# Shaping a minibinder for a thiamine pyrophosphate enzyme domain

The target is a thiamine pyrophosphate enzyme N-terminal TPP-binding domain-containing protein.

Target sequence: MSEQQAAILKPETIVEEFKKNGVTHGVTIPDSETNYLYELMLEQPWLEVIPASREGETFAISYGLFVGGKVPVCLIQNTGMLESGDSIRGYGLDSNFPMVFIVGYRGWTRRGKITDSVARYTEPFLTAFGINYYLVEQNVDGDRISLAFEEARATKRPVCVLIGDEYHGFNR

Starting minibinder: MDELEIAAAYGVLKAYFKEDPELAKLRKSDPDGVADYIKEEGAKRVENFDEGFESFRDAIKELLTNDEIYDRFFNQ

The predicted pose of the binder on its target:
Amino acid sequence: MSEQQAAILKPETIVEEFKKNGVTHGVTIPDSETNYLYELMLEQPWLEVIPASREGETFAISYGLFVGGKVPVCLIQNTGMLESGDSIRGYGLDSNFPMVFIVGYRGWTRRGKITDSVARYTEPFLTAFGINYYLVEQNVDGDRISLAFEEARATKRPVCVLIGDEYHGFNR
Amino acid sequence: MDELEIAAAYGVLKAYFKEDPELAKLRKSDPDGVADYIKEEGAKRVENFDEGFESFRDAIKELLTNDEIYDRFFNQ
């Protein structure tokens, strides 16, 4: 594999941050393709993976888990996030839910070059909803996931973590 | 009923109640009382549970007493 893949965010870094922050559940869209992050999450005895049918459903299930006293994390793509604005409003913002949601930043590269038009609207969408976000592109950025959890808990608001598109283990 | 409200109710149940024998019994024997059971048990475990719970009451009842919906979430 290329030297550039050695500098990319590893799925182990993400799962370690989930464990550190007390995550109990990962709510994500089922995927028939090989997915290193998904497979690694399934291997963790402290983590329950709950499949959802649509991205809006991930937010709703996560809110129910939160009401039940658990610590969920949502895992989706930016394309599905753009379809889910109303559920983010209702189940995240209006409910004062300290939801951390991990969003694959399809079309975004480390140099900011846009390779898919959805990337043009990902940050503007979050800004329009007043949702703070952290960009995680490399293993050295991994602790920004902890910052997202800290901020969500302190503000009782959702916080997004954007995972750069050069990340292989989340959505390839 | 809104499909996302049902999904949120499912999240509540996955938190503590997915393998709860009393719940499995009550959803059949006392469908009108099963939502109250969830509210009471949740309030023992989670601060302010009942403030969030009332928006789920009807969805929890529907999820637990409609066999097609129940099977979609628990037997899929």

All structures and binding effects here are computed predictions, not measurements.

## The first helix at position 11

The first candidate changes the binder's Gly11 to Phe, which is predicted to be highly detrimental to binding. Gly11, in the first helix, only grazes the target's Ile61, Gly64 and Leu65. With Phe there, the binder cannot be placed reliably, probably because a ring does not fit where the helices pass so close. The starting design remains the reference, the best so far and the basis for the next candidate.

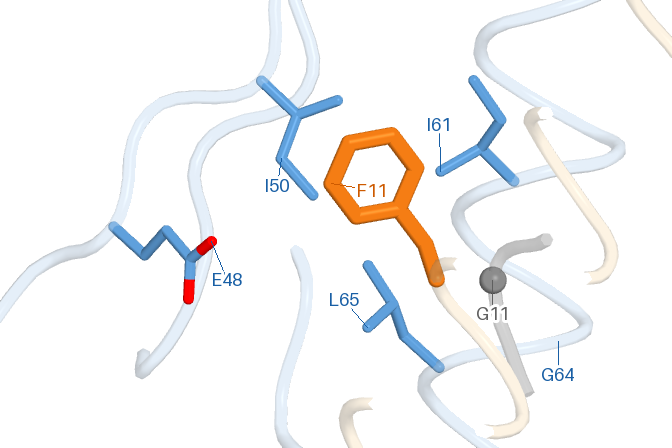
Gly11 to Phe, with the old residue in gray, the new one in orange and the target's residues, including Ile61, Gly64 and Leu65, in blue. The close-ups each come from a single predicted structure, whose polar contacts are dashed; only those that persist from model to model count as bonds in the text.

## The fourth and fifth helices

The candidate combining Phe56 to Leu with Phe73 to Tyr is predicted to bind far more strongly than the reference. In the binder's fourth helix, Phe56 rests against the target's Tyr63 and Val67, while Leu keeps only Tyr63. In the fifth, Phe73 has no lasting contact, but Tyr adds a hydroxyl and hydrogen bonds to the target's Glu57, which loses its salt bridge to the binder's Arg72. The new bond or the smaller side chain may help, but their effects cannot be separated. Both mutations carry forward.

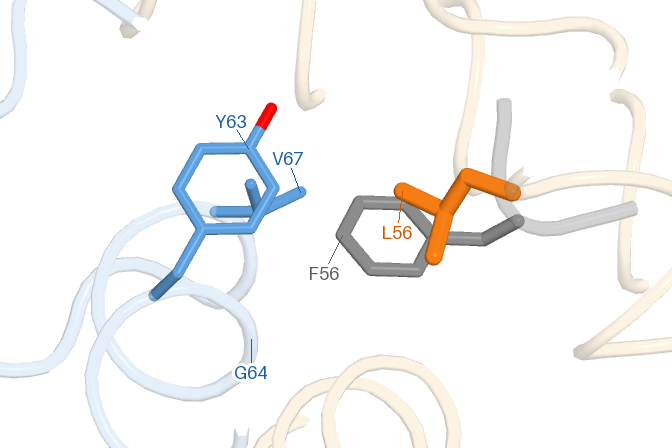
Phe56 to Leu beside the target's Tyr63, Gly64 and Val67.

## The end of the first helix

With Ala15 to Trp, the modelled complex is far more loosely bound. The binder's Ala15 tucks against the target's Gly68 and Lys70, where a helix turns into a loop. Trp leaves no trustworthy binding arrangement, suggesting that a space suited to a methyl group cannot take an indole. Ala15 stays.

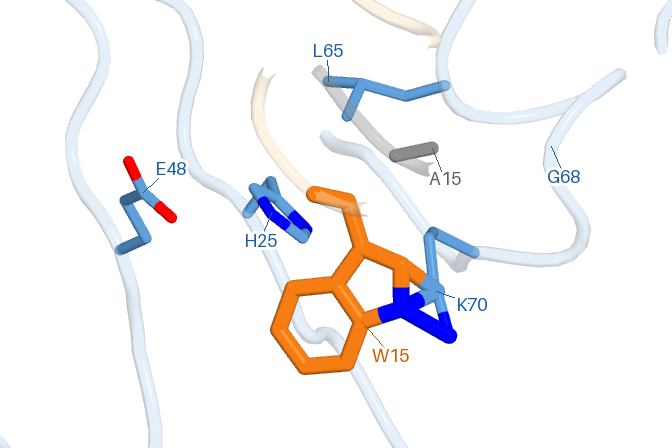
Ala15 to Trp near the target's Leu65, Gly68 and Lys70.

The predicted outcome of Ala15 to Thr together with Glu47 to Val is a loss of binding. Thr15 still touches the target's Lys70 but not Gly68, and Val47, in a binder loop, cannot keep glutamate's salt bridge to the target's Lys156. The binder's Tyr16 also leaves Gly68, and its Val12 loses a backbone hydrogen bond to the target's Gly64. Crowding by the branched Thr, the missing charge or both could be responsible. Neither mutation is kept.

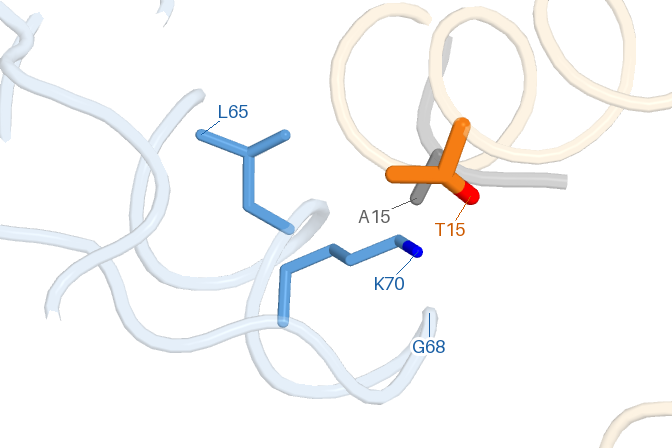
Ala15 to Thr with the target's Leu65, Gly68 and Lys70.

Against the reference, Tyr16 to Leu gives stronger predicted binding. Either side chain lies against the target's Gly68, so the local contacts do not explain the gain. Farther up the helix, the binder's Glu5 adds a hydrogen bond to the target's Tyr91. Leucine favors helices and may help this one settle into place. This candidate becomes the reference.

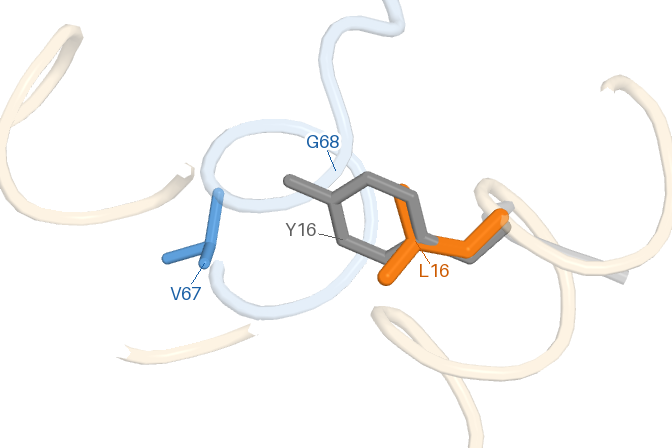
Tyr16 to Leu next to the target's Val67 and Gly68.

## The third helix and the loop beyond it

As far as predicted binding goes, Phe49 to Val is very damaging. From a binder loop, Phe49 covers the target's Val67, whereas the shorter Val merely brushes the target's Tyr63. The binder's Val46 picks up Val67, but contacts fall away elsewhere: Glu5 and Glu47 lose hydrogen bonds to the target's Tyr91 and Asn96, and Ala7 parts from the target's Glu57. The ring's reach seems to help seat the whole binder, and Phe49 is retained.

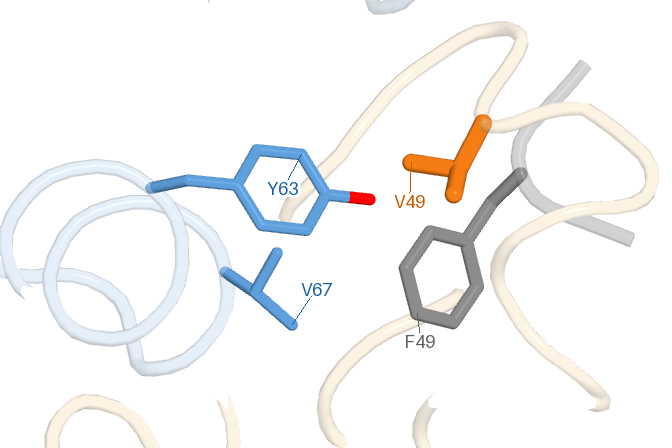
Phe49 to Val beside the target's Tyr63 and Val67.

The candidate with Glu41 to Asp and Arg45 to Asp is expected to bind less strongly than the reference. Both positions lie in the binder's third helix. Position 41 gives up a faint contact with the target's Val67. Arg45 leans on the target's Gly69, while Asp45 only skims the target's Phe66. The first helix gains a contact from Lys18 to the target's His25, but loses contacts made by Glu5, Val12 and Leu16. Shorter side chains or the charge reversal may be to blame, and the pair is dropped.

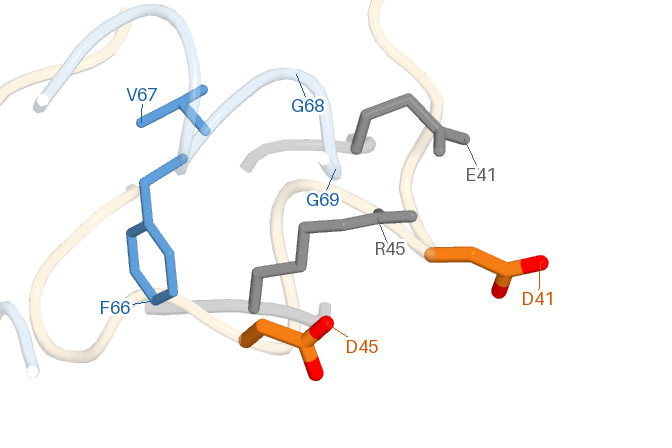
Arg45 to Asp and Glu41 to Asp, with the target's Phe66, Val67, Gly68 and Gly69.

## Along the first helix

With Lys14 to Arg, the complex is predicted to be just as tightly bound. Both residues form a salt bridge with the target's Glu48 and lie against its Ile50, as suits a long side chain with a positive tip. The binder's Ala7 loses touch with the target's Glu57 at no evident cost. The reference keeps Lys14.

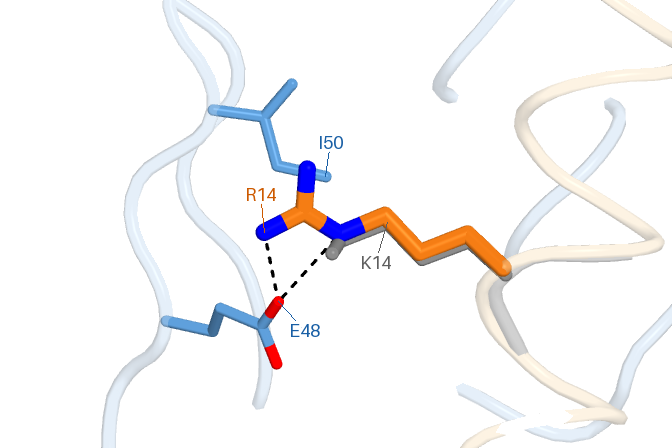
Lys14 to Arg with the target's Glu48 and Ile50.

Val12 to Leu results in a loss of predicted binding. Leu still meets the target's Gly64 and Val67, but the backbone-to-backbone hydrogen bond with Gly64 disappears, as does a hydrogen bond from the binder's Glu5 to the target's Tyr91. The longer side chain plausibly props the helices apart, so Val12 stays.

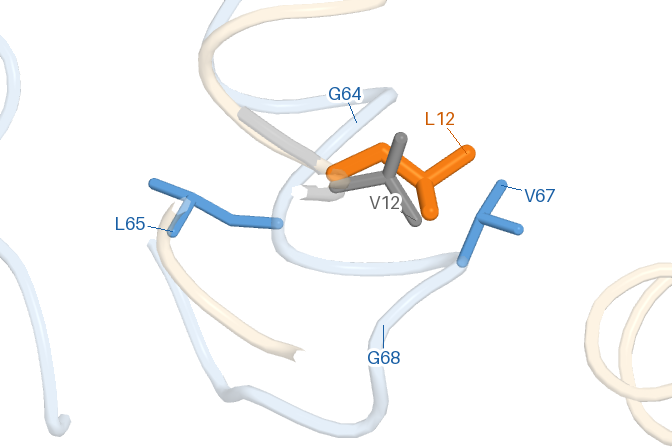
Val12 to Leu against the target's Gly64, Leu65, Val67 and Gly68.

Compared with the reference, Leu4 to Phe is computed to be equivalent. Near the binder's N-terminus, Leu4 touches the target's Tyr91 and makes a backbone hydrogen bond to it. Phe loses that bond but spreads across the target's Arg54, Gly56, Glu57 and Tyr91, while the binder's Asp2 gains a hydrogen bond to Tyr91. The wider footprint brings no clear benefit, and the mutation is not kept.

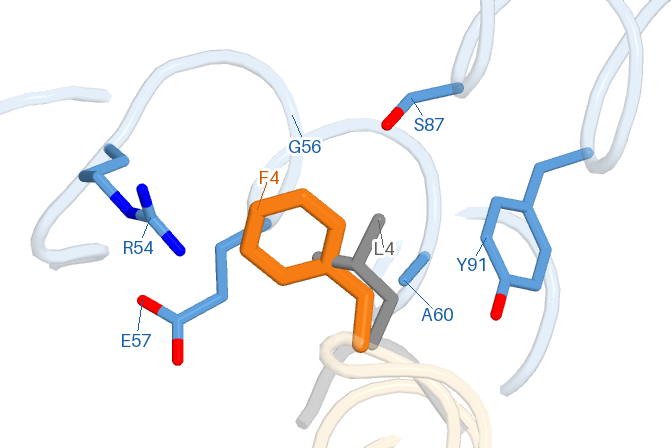
Leu4 to Phe among the target's Arg54, Gly56, Glu57 and Tyr91.

For predicted binding, Lys14 to Met is neutral. Met gives up the salt bridge to the target's Glu48, keeps Ile50 and also reaches the target's Leu65. Extra hydrophobic contact may offset the lost charge pair, or that pair may contribute little. Lys14 remains in place.

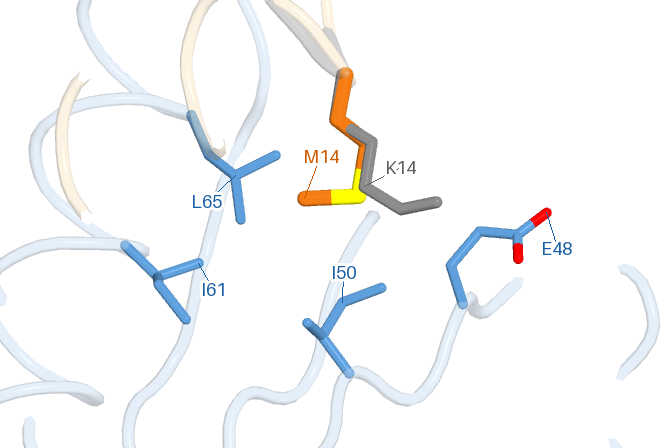
Lys14 to Met with the target's Glu48, Ile50, Ile61 and Leu65.

The Leu4 to Val candidate is predicted to bind about as strongly as the reference. Val still touches the target's Tyr91, now joined by the binder's Ala8, although positions 4 and 5 lose their backbone hydrogen bonds to it. The binder's Glu3 also comes near the like-charged Glu57 of the target. This end of the helix seems able to absorb small rearrangements. The reference is unchanged.

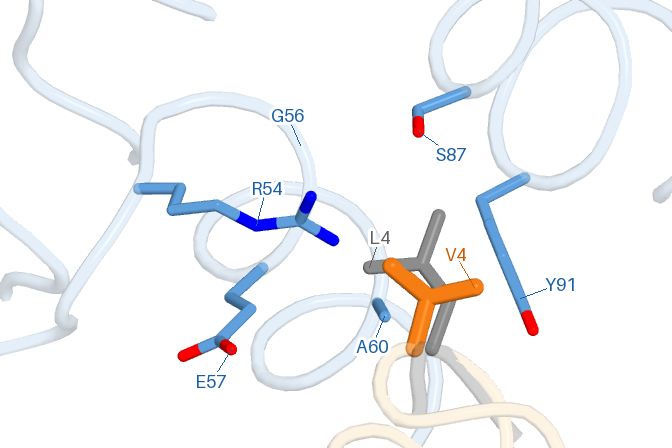
Leu4 to Val near the target's Glu57, Ala60 and Tyr91.

With Leu4 to Arg and Tyr73 to Leu, the modelled complex seems just as tightly bound. Arg4 keeps the contacts with the target's Tyr91, touches its Gly56, and adds a salt bridge to its Asp86 and a hydrogen bond to its Ser87. Meanwhile, the binder's Glu5 loses its hydrogen bonding to Tyr91, and Glu3 again approaches the target's Glu57. Tyr73 only grazes Glu57 in the current reference, and Leu73 makes no stable contact. Gains and losses may cancel, and neither mutation carries forward.

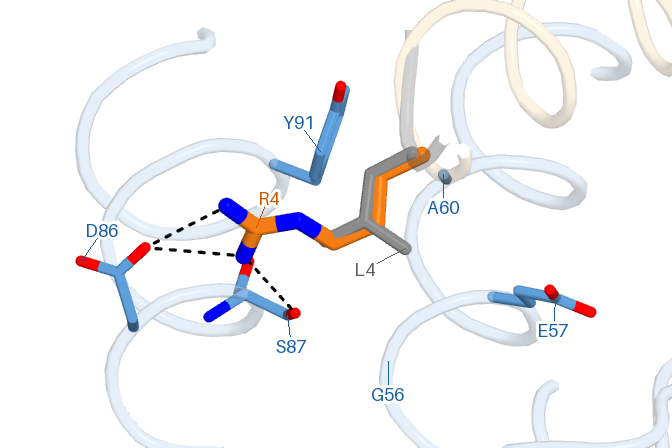
Leu4 to Arg with the target's Gly56, Asp86, Ser87 and Tyr91.

The expected outcome of Val12 to Phe plus Glu41 to Leu is a large loss of binding. Like Leu before it, Phe12 contacts the target's Gly64 and Val67 without the backbone bond to Gly64. Leu41 has no persistent contact, the binder's Arg45 leaves the target's Gly69, and Glu5 loses a hydrogen bond to the target's Tyr91. Excess bulk at position 12 would fit both results, though a role for Leu41 cannot be excluded. The pair is discarded.

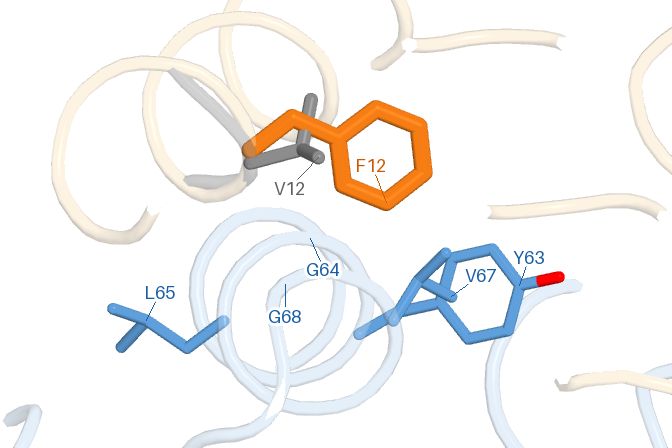
Val12 to Phe against the target's helix from Tyr63 to Gly68.

Set against the reference, Leu4 to Phe with Ile60 to Thr is equivalent in predicted binding. Phe4 again trades a backbone hydrogen bond for broader contact, here with the target's Gly56, Glu57 and Tyr91. Position 60, in the binder's fourth helix, has no regular contact with the target as either Ile or Thr. Neither mutation is adopted.

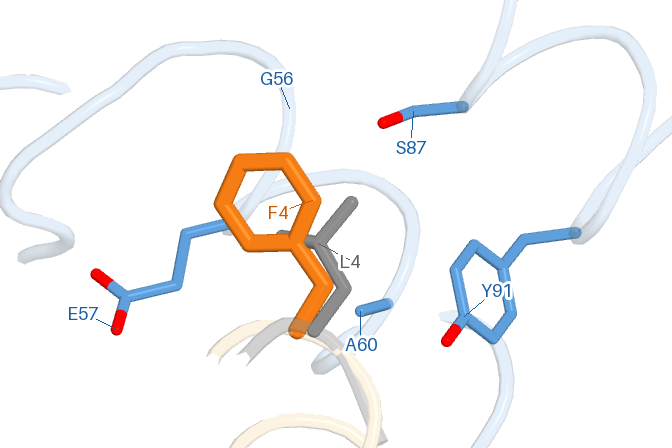
Leu4 to Phe beside the target's Gly56, Glu57 and Tyr91.

As far as binding the target goes, Leu4 to Asn is predicted to be neutral. Asn preserves the packing and backbone bond with the target's Tyr91, and adds hydrogen bonds to the target's Arg54 and Ser87. Such bonds may do little more than replace those the polar groups would make with water. Leu4 stays.

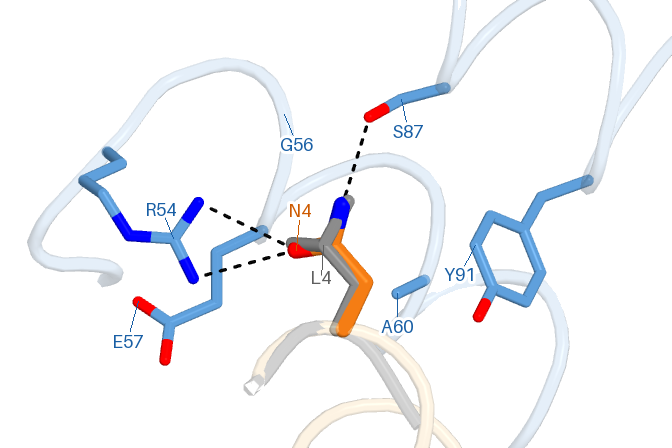
Leu4 to Asn with the target's Arg54, Ser87 and Tyr91.

## The whole interface

The best design overall carries Tyr16 to Leu, Phe56 to Leu and Phe73 to Tyr. It is predicted to bind far more strongly than the start, with a confidently modelled interface.

Final sequence: MDELEIAAAYGVLKALFKEDPELAKLRKSDPDGVADYIKEEGAKRVENFDEGFESLRDAIKELLTNDEIYDRYFNQ

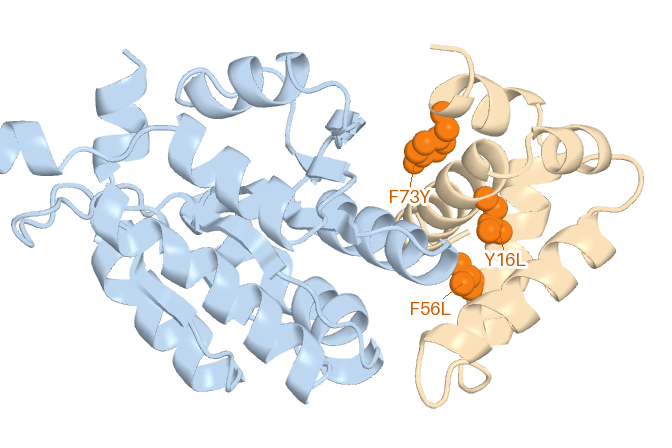
The final complex, with the target in pale blue, the binder in pale orange and the side chains that differ from the start as orange spheres.

The predictions favor a binder whose first helix lies close along the target's helix from Glu57 to Gly68. That calls for small residues on the binder's contact face: Gly11, Val12 and Ala15. Next to them, Leu does better than Tyr at position 16. In the binder's loop, the large ring of Phe49 is favored over the target's Val67. Arg45 and Glu47 also look worth keeping for their contacts with the target's Gly69 and Lys156, though each is changed only alongside another residue. Leu56 and Tyr73 are favored as a pair, even though neither is a main contact in the final complex.

Other binder positions leave more freedom. Position 14 accepts long side chains, positive or neutral, that reach the target's Ile50, and position 4 takes hydrophobic, polar or positive residues with no clear reward for extra contacts. The predictions argue against adding bulk at positions 11, 12 and 15, shrinking Phe49 to Val, or putting Asp at both 41 and 45.